The binder covers a patch of a DNA transformation protein from Amaricoccus where two helices lie beside a short stretch of strand. Leucines, a valine and an alanine make this surface largely hydrophobic, with charged side chains and exposed backbone around it.

Target sequence: MLGGMAKARPEILDYYAELFEPLGVVEARRLFGGWQLLLDGRGFAFVISDVLYFRTDPPLRSELEGEGSRPFAYSRKDGREISTKLMSAPEADVDDPDALRAWAVRALAVG

The binder is a nanobody, and it starts as: EVQLVESGGGVVQPGGSLRLSCVASRIILDSSGYAWYRQTPGNQRDWLATIVRGDVTGYADSVKGRFTVSRDNAKNTVYLQMNSLRPEDTALYYCRDLRTGYWGQGTLVTVSS

The predicted pose of the binder on its target:
């Protein structure tokens, strides 16, 4: 809580912090319209509008696409849609902590 | 300054084994995750294996079942045990501290048929 000046962080962040804690020290940092998740100081994921997205490189992106994951995308002021390297957690895995941790381990190696 | 020093590379016949070591120079990184990568000339570094807190590990499909990452925190050392080596495993092998992003200098593994 930053001096009581910021919006209350979503309760879902506490859920993910506990879920990922076996992998390391979990931190959440406000970033633009969402929250970056870090393990031992290394960013690996974001929570945007209560959706968990993993940071990806091309191999991991392709694997997540094969599981039905979708990129986080936004519209630029010139009207173009920008598709990011953030890929949503697969719907089949959202309630599976072991699956989410496996994806997180993959995301930690991106970069 | 953090330094990572890989060792244990060498020449081995197909089907052989090698154990690579990566020694970290500073103890303050013992809570960090570590990963192994390899690189062949003209190509990007390929991720192979990661080890994080609680010795939770992950592996690339190409090495699952053949390679094992482990660590000894008392020695500030991360290991990559490589079994059933194939000629296509020939590469320069790097360890990386995931917290800092620092790379080691690499250790060469040659699997000659």
């Amino acid at each position: 809580m930053l001096g009581g000046m910021a919006k209350a962080r979503p309760e879902i962040l506490d859920y993910y912090a506990e879920l990922f804690e076996p992998l390391g020290v979990v931190e959440a940092r406000r970033l633009f319209g969402g929250w970056q998740l870090l393990l031992d100081g290394r960013g690996f994921a974001f929570v945007i509008s209560d959706v968990l997205y993993f940071r990806t490189d091309p191999p991991l992106r392709s694997e997540l696409e094969g599981e039905g994951s979708r990129p986080f995308a936004y519209s630029r002021k010139d009207g173009r849609e920008i598709s990011t390297k953030l890929m949503s957690a697969p719907e089949a895995d959202v309630d599976d902590p072991d699956a989410l941790r496996a994806w997180a381990v993959r995301a930690l190696a991106v970069g | 300054e953090v330094q990572l020093v890989e060792s244990g590379g060498g020449v081995v016949q197909p089907g052989g084994s090698l154990r690579l070591s990566c020694v970290a120079s500073r103890i303050i990184l013992d809570s960090s995750g570590y990963a192994w990568y390899r690189q062949t000339p003209g190509n990007q570094r390929d991720w192979l294996a990661t080890i994080v807190r609680g010795d939770v590990t992950g592996y690339a499909d190409s090495v699952k079942g053949r390679f094992t990452v482990s660590r000894d925190n008392a020695k500030n050392t991360v290991y990559l045990q490589m079994n059933s080596l194939r000629p296509e495993d020939t590469a320069l092998y790097y360890c990386r501290d995931l917290r800092t992003g620092y790379w080691g200098q690499g250790t060469l593994v040659t699997v000659s048929s």

Residues are numbered sequentially along each chain, without an antibody numbering scheme. All structures and binding outcomes here are computed predictions, and none comes from an assay.

At the start, the binder's framework residues Tyr37 and Trp47 meet the target helix bearing Ala109. CDR2 covers target Leu23 and Val105, while CDR3 reaches Arg42, Leu108 and the end of the chain. Each variant is built on and compared with the parent sequence, meaning the best design so far.

The first variant is Ser31→Leu + Leu98→Phe. In CDR1, Ser31 grazes target Asp40. In CDR3, Leu98 packs against target Arg42, Leu108 and Ala109 and makes a backbone hydrogen bond to Arg42. The pair makes predicted binding weaker. No reliable pose emerges, so neither edit can be singled out.

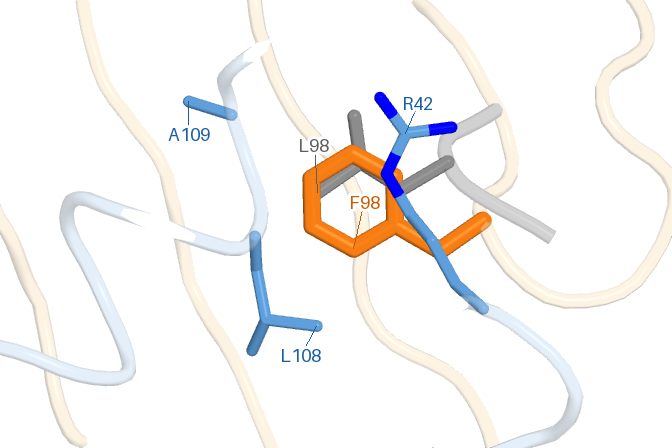
Leu98→Phe beside target Arg42, Leu108 and Ala109, with the old side chain gray, the new one orange and target residues blue. Throughout, dashed lines are the polar contacts of just the one model drawn; some don't hold up in repeat predictions, and the text doesn't count them.

Ser31→Lys + Leu98→Met replaces the same two residues, with the same contacts at stake. Once these edits are made, the binder is expected to grip much more loosely than the parent sequence. Its placement is uncertain, but flexible methionine may fill the site less snugly than leucine.

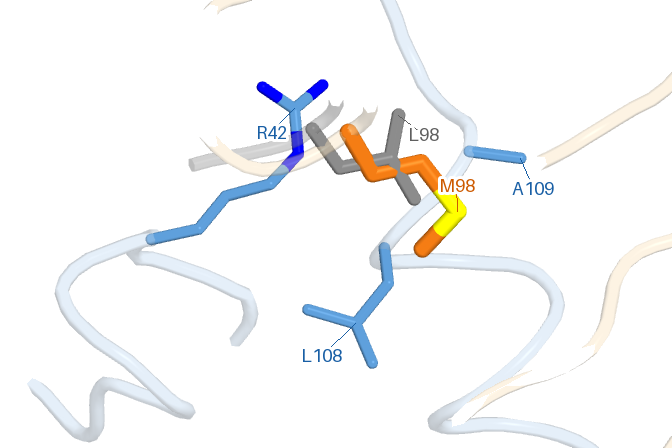
Leu98→Met beside target Arg42, Leu108 and Ala109.

In Gly33→Ile + Arg53→Val, the CDR1 glycine has no steady contact, while CDR2's Arg53 forms a salt bridge with target Glu21 and lies against Leu23 and Gly24. The predicted effect on binding is an improvement. Ile33 packs against target Leu39 and Leu108, and Val53 only brushes Pro22, Leu23, Gly24 and Asp40. Burying those leucines plausibly outweighs the lost salt bridge. Both edits enter the parent sequence.

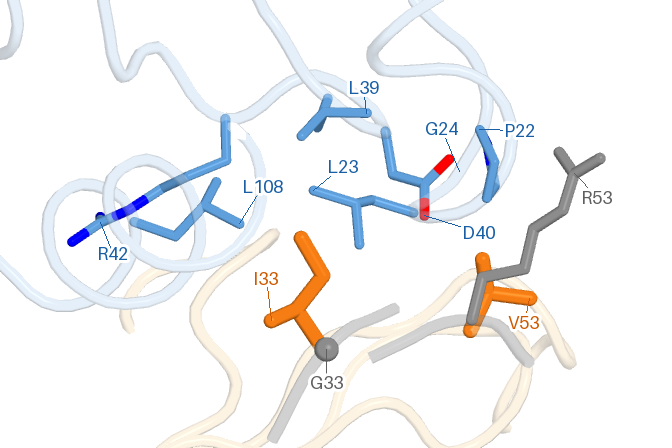
Gly33→Ile + Arg53→Val among target Pro22, Leu23, Gly24, Leu39, Asp40 and Leu108.

Val52→Leu + Gly58→Arg alters CDR2, where Val52 rests on target Leu23 and Gly58 just reaches Val105. Predicted affinity turns out much lower. There is no dependable pose, though either larger side chain could crowd the helices.

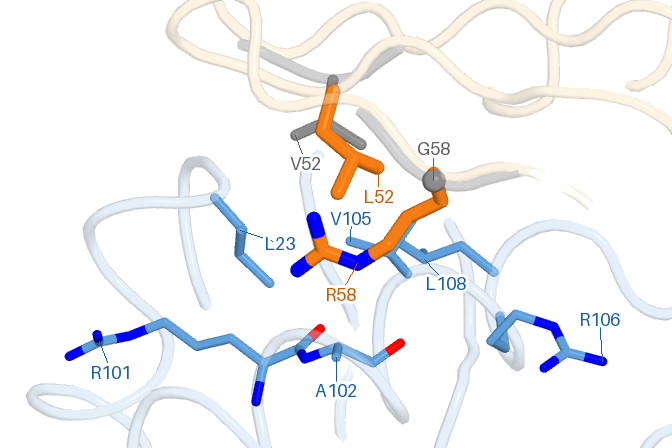
Val52→Leu + Gly58→Arg overlaid on the parent's pose, near target Leu23, Val105 and Arg106.

Leu98→Val shortens the side chain lying against target Arg42, Leu108 and Ala109. Modelled binding is much lower, and the binder finds no settled position. Valine may be too short to span these residues.

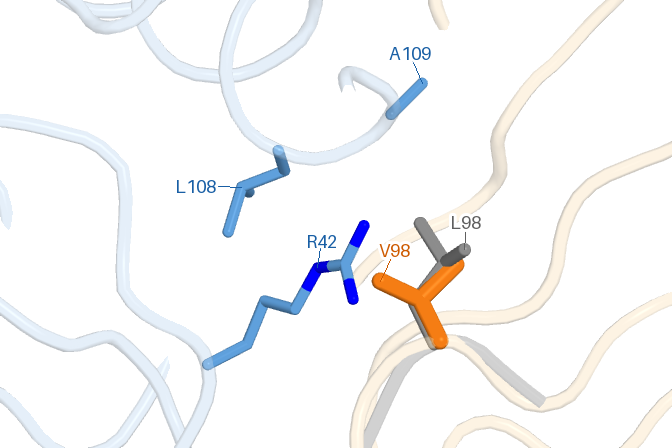
Leu98→Val overlaid on the parent's pose, with target Arg42, Leu108 and Ala109.

Leu98→Ile keeps the size of the side chain at that site but moves its branch toward the backbone. In this variant, the binder's predicted hold is much weaker, again without a reliable pose. Since the two residues are isomers, shape seems to matter beyond hydrophobicity.

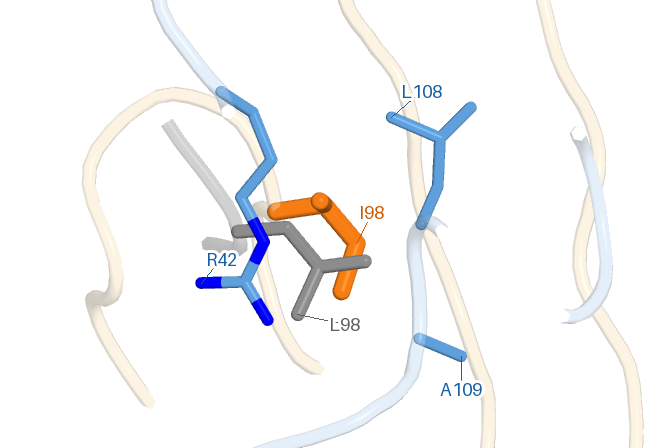
Leu98→Ile beside target Arg42, Leu108 and Ala109.

Thr50→Tyr + Leu98→Asp changes the CDR2 threonine that touches target Val105, along with the leucine beside Arg42. Together they make computed binding far weaker, and the pose is unresolved. Aspartate might pair with arginine, but it would also put charge against Leu108, and tyrosine may be too bulky.

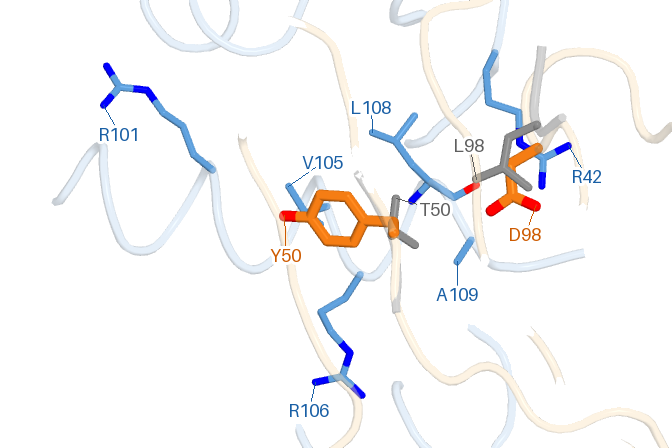
Thr50→Tyr + Leu98→Asp overlaid on the parent's pose, near target Arg42, Val105, Leu108 and Ala109.

Val53→Arg + Leu98→Pro exchanges a valine that skims target Pro22 to Gly24 and Asp40, plus the leucine whose backbone bonds to Arg42. The binder is then predicted to grip far more loosely. No trustworthy pose shows why, but proline lacks an amide hydrogen and restricts the backbone, which could upset that bond.

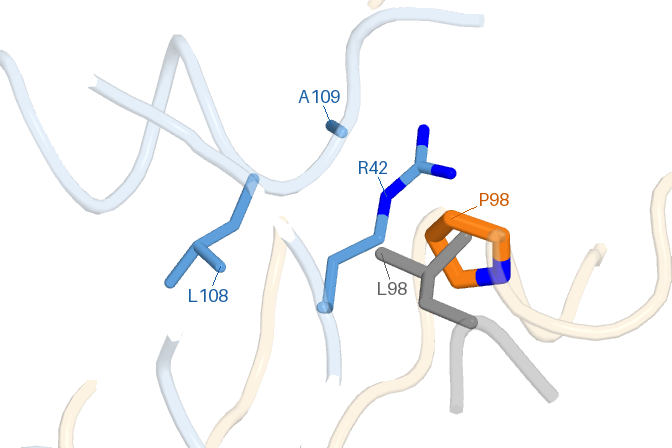
Leu98→Pro beside target Arg42, Leu108 and Ala109.

Gly58→Ser + Arg96→Lys takes in the glycine near target Val105 and a CDR3 arginine that hydrogen-bonds to the backbone of Gly111, despite sitting near the like-charged Arg42. The computed effect on binding is a large reduction, with no clear pose. Lysine may fail to reproduce arginine's bond, or position 58 may have no room for a side chain.

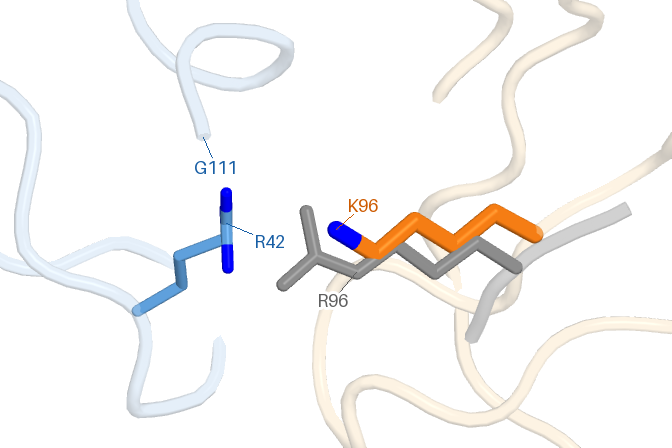
Arg96→Lys with target Arg42 and Gly111.

Next comes Ser31→Asn + Val53→Arg. In the current parent sequence, Ser31 packs against target Asp40, and Val53 has only glancing contacts. Predicted affinity turns out higher. Asn31 makes no steady contact, while Arg53 lies against Gly24 and forms a salt bridge with Asp40, rather than its original partner Glu21. That charge pair is the likely reason, although the edits are not tested apart. Both are carried forward.

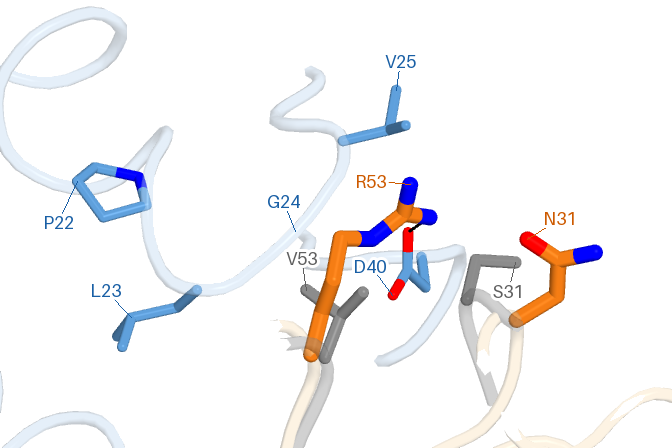
Ser31→Asn + Val53→Arg near target Pro22, Leu23, Gly24, Val25 and Asp40.

Leu98→Gly + Arg99→Asn removes the side chain against target Arg42, Leu108 and Ala109 and replaces a CDR3 arginine that lightly touches Asp40. Expected binding is much lower, with no convincing pose. Glycine would presumably leave a gap and loosen the loop.

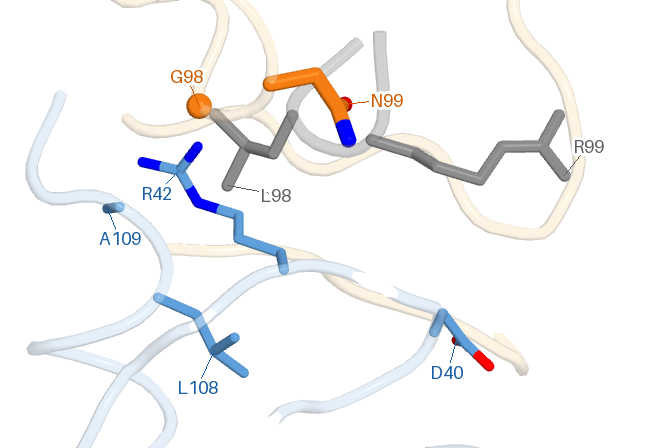
Leu98→Gly + Arg99→Asn with target Asp40, Arg42, Leu108 and Ala109.

Gly54→Thr adds a side chain at a CDR2 position with no steady target contact. In this variant, the binder's modelled hold is much stronger. Thr54 hydrogen-bonds to the backbone of target Pro22 and packs against Pro22 and Leu23. Elsewhere, Ile33 regains its contact with Leu39, and Arg53 packs against Asp40. Threonine's hydroxyl and methyl seem well matched to a helix end offering both exposed backbone and nonpolar surface. The edit joins the parent sequence.

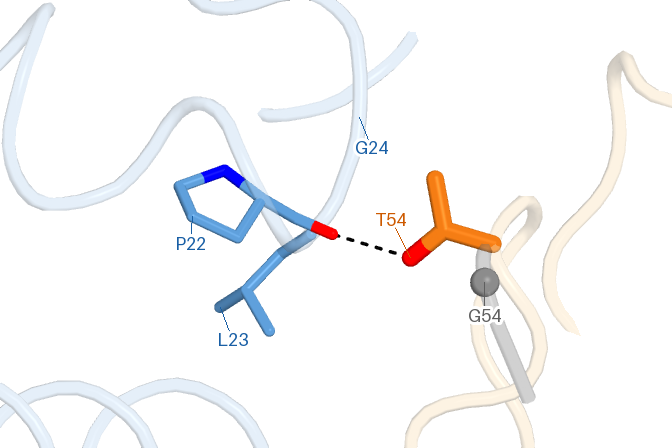
Gly54→Thr beside target Pro22, Leu23 and Gly24.

Arg99→Glu reverses the charge of a residue that now packs against target Asp40 and hydrogen-bonds to its backbone. This makes predicted binding far weaker. The pose is uncertain, but repulsion between the two acids is a natural explanation.

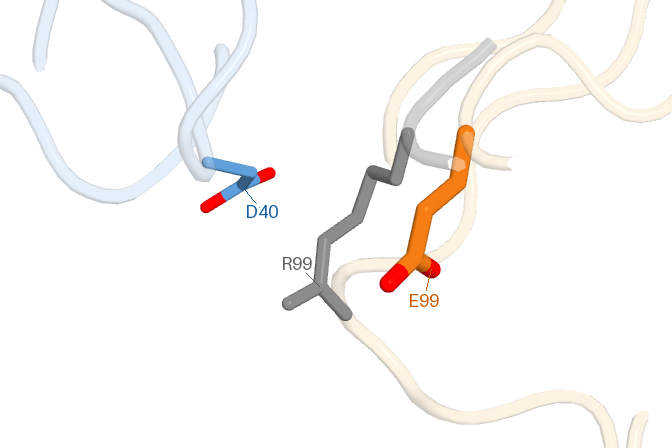
Arg99→Glu beside target Asp40.

Tyr59→Leu + Arg96→Glu changes a CDR2 tyrosine with no steady contact and the arginine that bonds to target Gly111 near Arg42. The binder is expected to grip much more loosely, and no firm pose is found. Relieving the like-charge pairing evidently is not enough here. Glutamate cannot donate the bond to Gly111, and the tyrosine may also support the nanobody's fold.

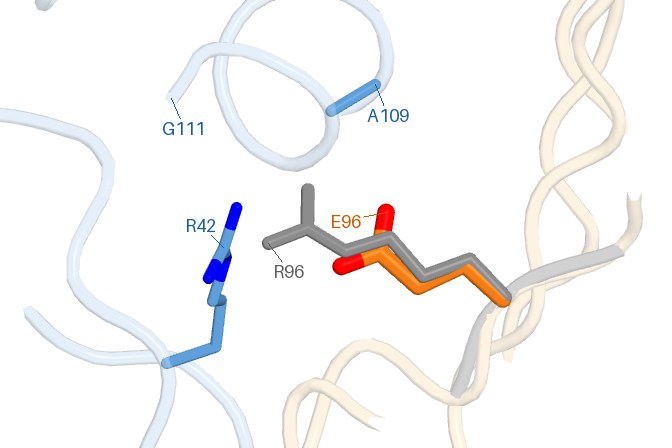
Arg96→Glu overlaid on the parent's pose, with target Arg42, Ala109 and Gly111.

Thr50→Ser + Val56→Pro alters the CDR2 residues resting on target Val105 and Leu23, respectively. The predicted effect on binding is a reduction. Ser50 hardly reaches Val105, Pro56 has no steady contact, and the binder shifts. Ile33 trades Leu39 and Leu108 for Leu23 and Val105, Arg53 stops packing against Asp40, and Arg96 gains a bond to the backbone of Ala109. The original side chains probably help keep the binder in register.

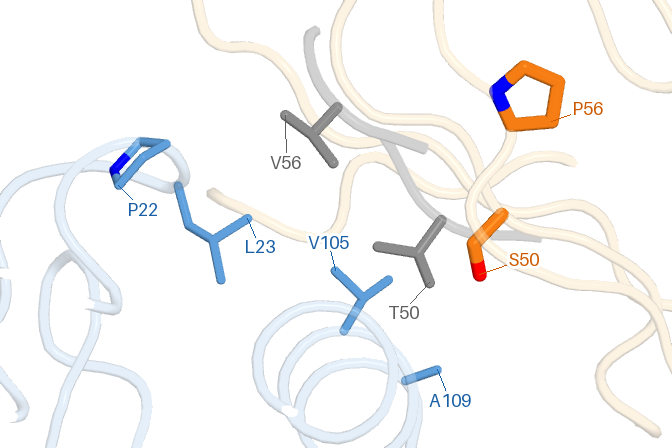
Thr50→Ser + Val56→Pro with target Pro22, Leu23, Val105 and Ala109.

Leu98→Phe, now made alone, puts a ring in place of the leucine against target Arg42, Leu108 and Ala109. Computed affinity turns out much lower. Phe98 still touches Arg42 and Ala109 but loses Leu108 and the backbone hydrogen bond. Ile33 moves from Leu39 to Arg42, and Arg99 loses its bond to Asp40. The ring apparently fits poorly enough to disturb its neighbors.

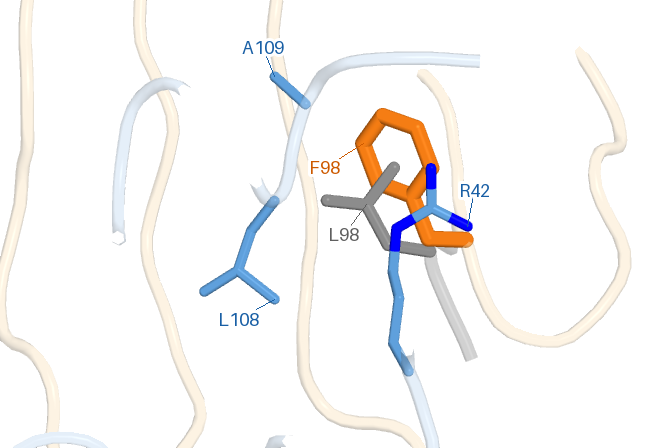
Leu98→Phe beside target Arg42, Leu108 and Ala109.

Thr54→Asp + Val56→Met replaces the threonine bonded to target Pro22 and the valine on Leu23. Predicted binding is far lower. Met56 packs against Pro22 and Leu23, but Asp54 makes no steady contact. Arg53 gives up Asp40, salt bridge included, for Leu23, and Ile33 loses Leu39. Aspartate lacks threonine's donor hydroxyl and methyl, which may explain the loss, though methionine could contribute.

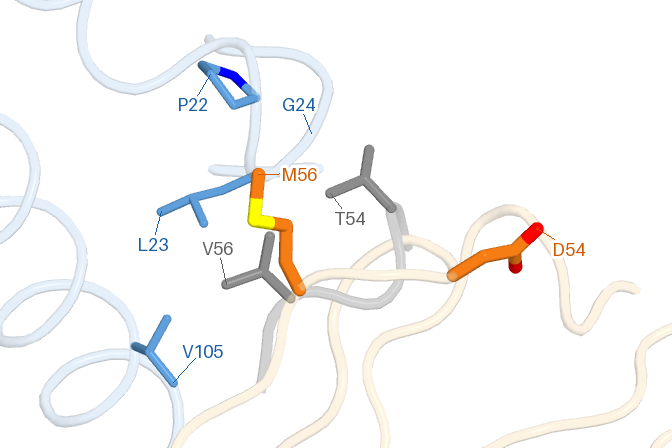
Thr54→Asp + Val56→Met with target Pro22, Leu23, Gly24 and Val105.

The best design overall is the Gly54→Thr variant, which differs from the start by Ser31→Asn + Gly33→Ile + Gly54→Thr. Its interface is modelled with confidence, and its predicted binding is far stronger than the starting design's.

Final sequence: EVQLVESGGGVVQPGGSLRLSCVASRIILDNSIYAWYRQTPGNQRDWLATIVRTDVTGYADSVKGRFTVSRDNAKNTVYLQMNSLRPEDTALYYCRDLRTGYWGQGTLVTVSS

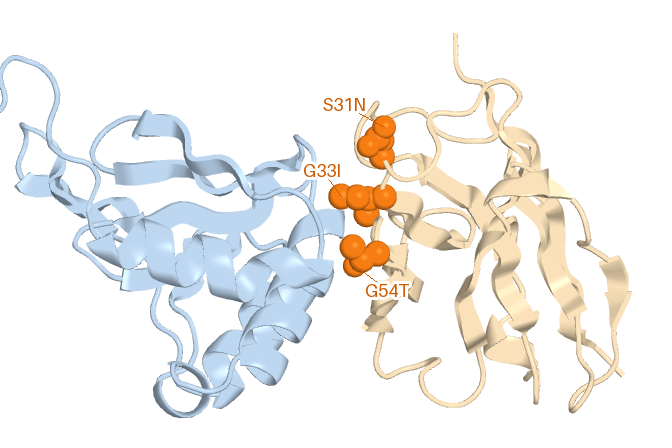
The final complex, with the target pale blue, the binder pale orange and side chains that differ from the start as orange spheres.

The predictions favor closely fitted aliphatic side chains over this target's hydrophobic patch: binder Leu98 against Arg42, Leu108 and Ala109, Ile33 against Leu39 and Leu108, and Val52 and Val56 on Leu23. Thr50 covers target Val105, while Trp47 and Tyr37, never varied, meet the same helix. Around the rim, they favor hydrogen-bond donors and positive charge, with Thr54 at the backbone of target Pro22, Arg96 at Gly111, and Arg53 and Arg99 at Asp40.

They argue against replacing binder Leu98, even with valine or isoleucine, and against an acid at position 99. On the weaker evidence of paired edits, they also discourage acids at 54 and 96, lysine at 96, and extra bulk at 50, 52 and 58.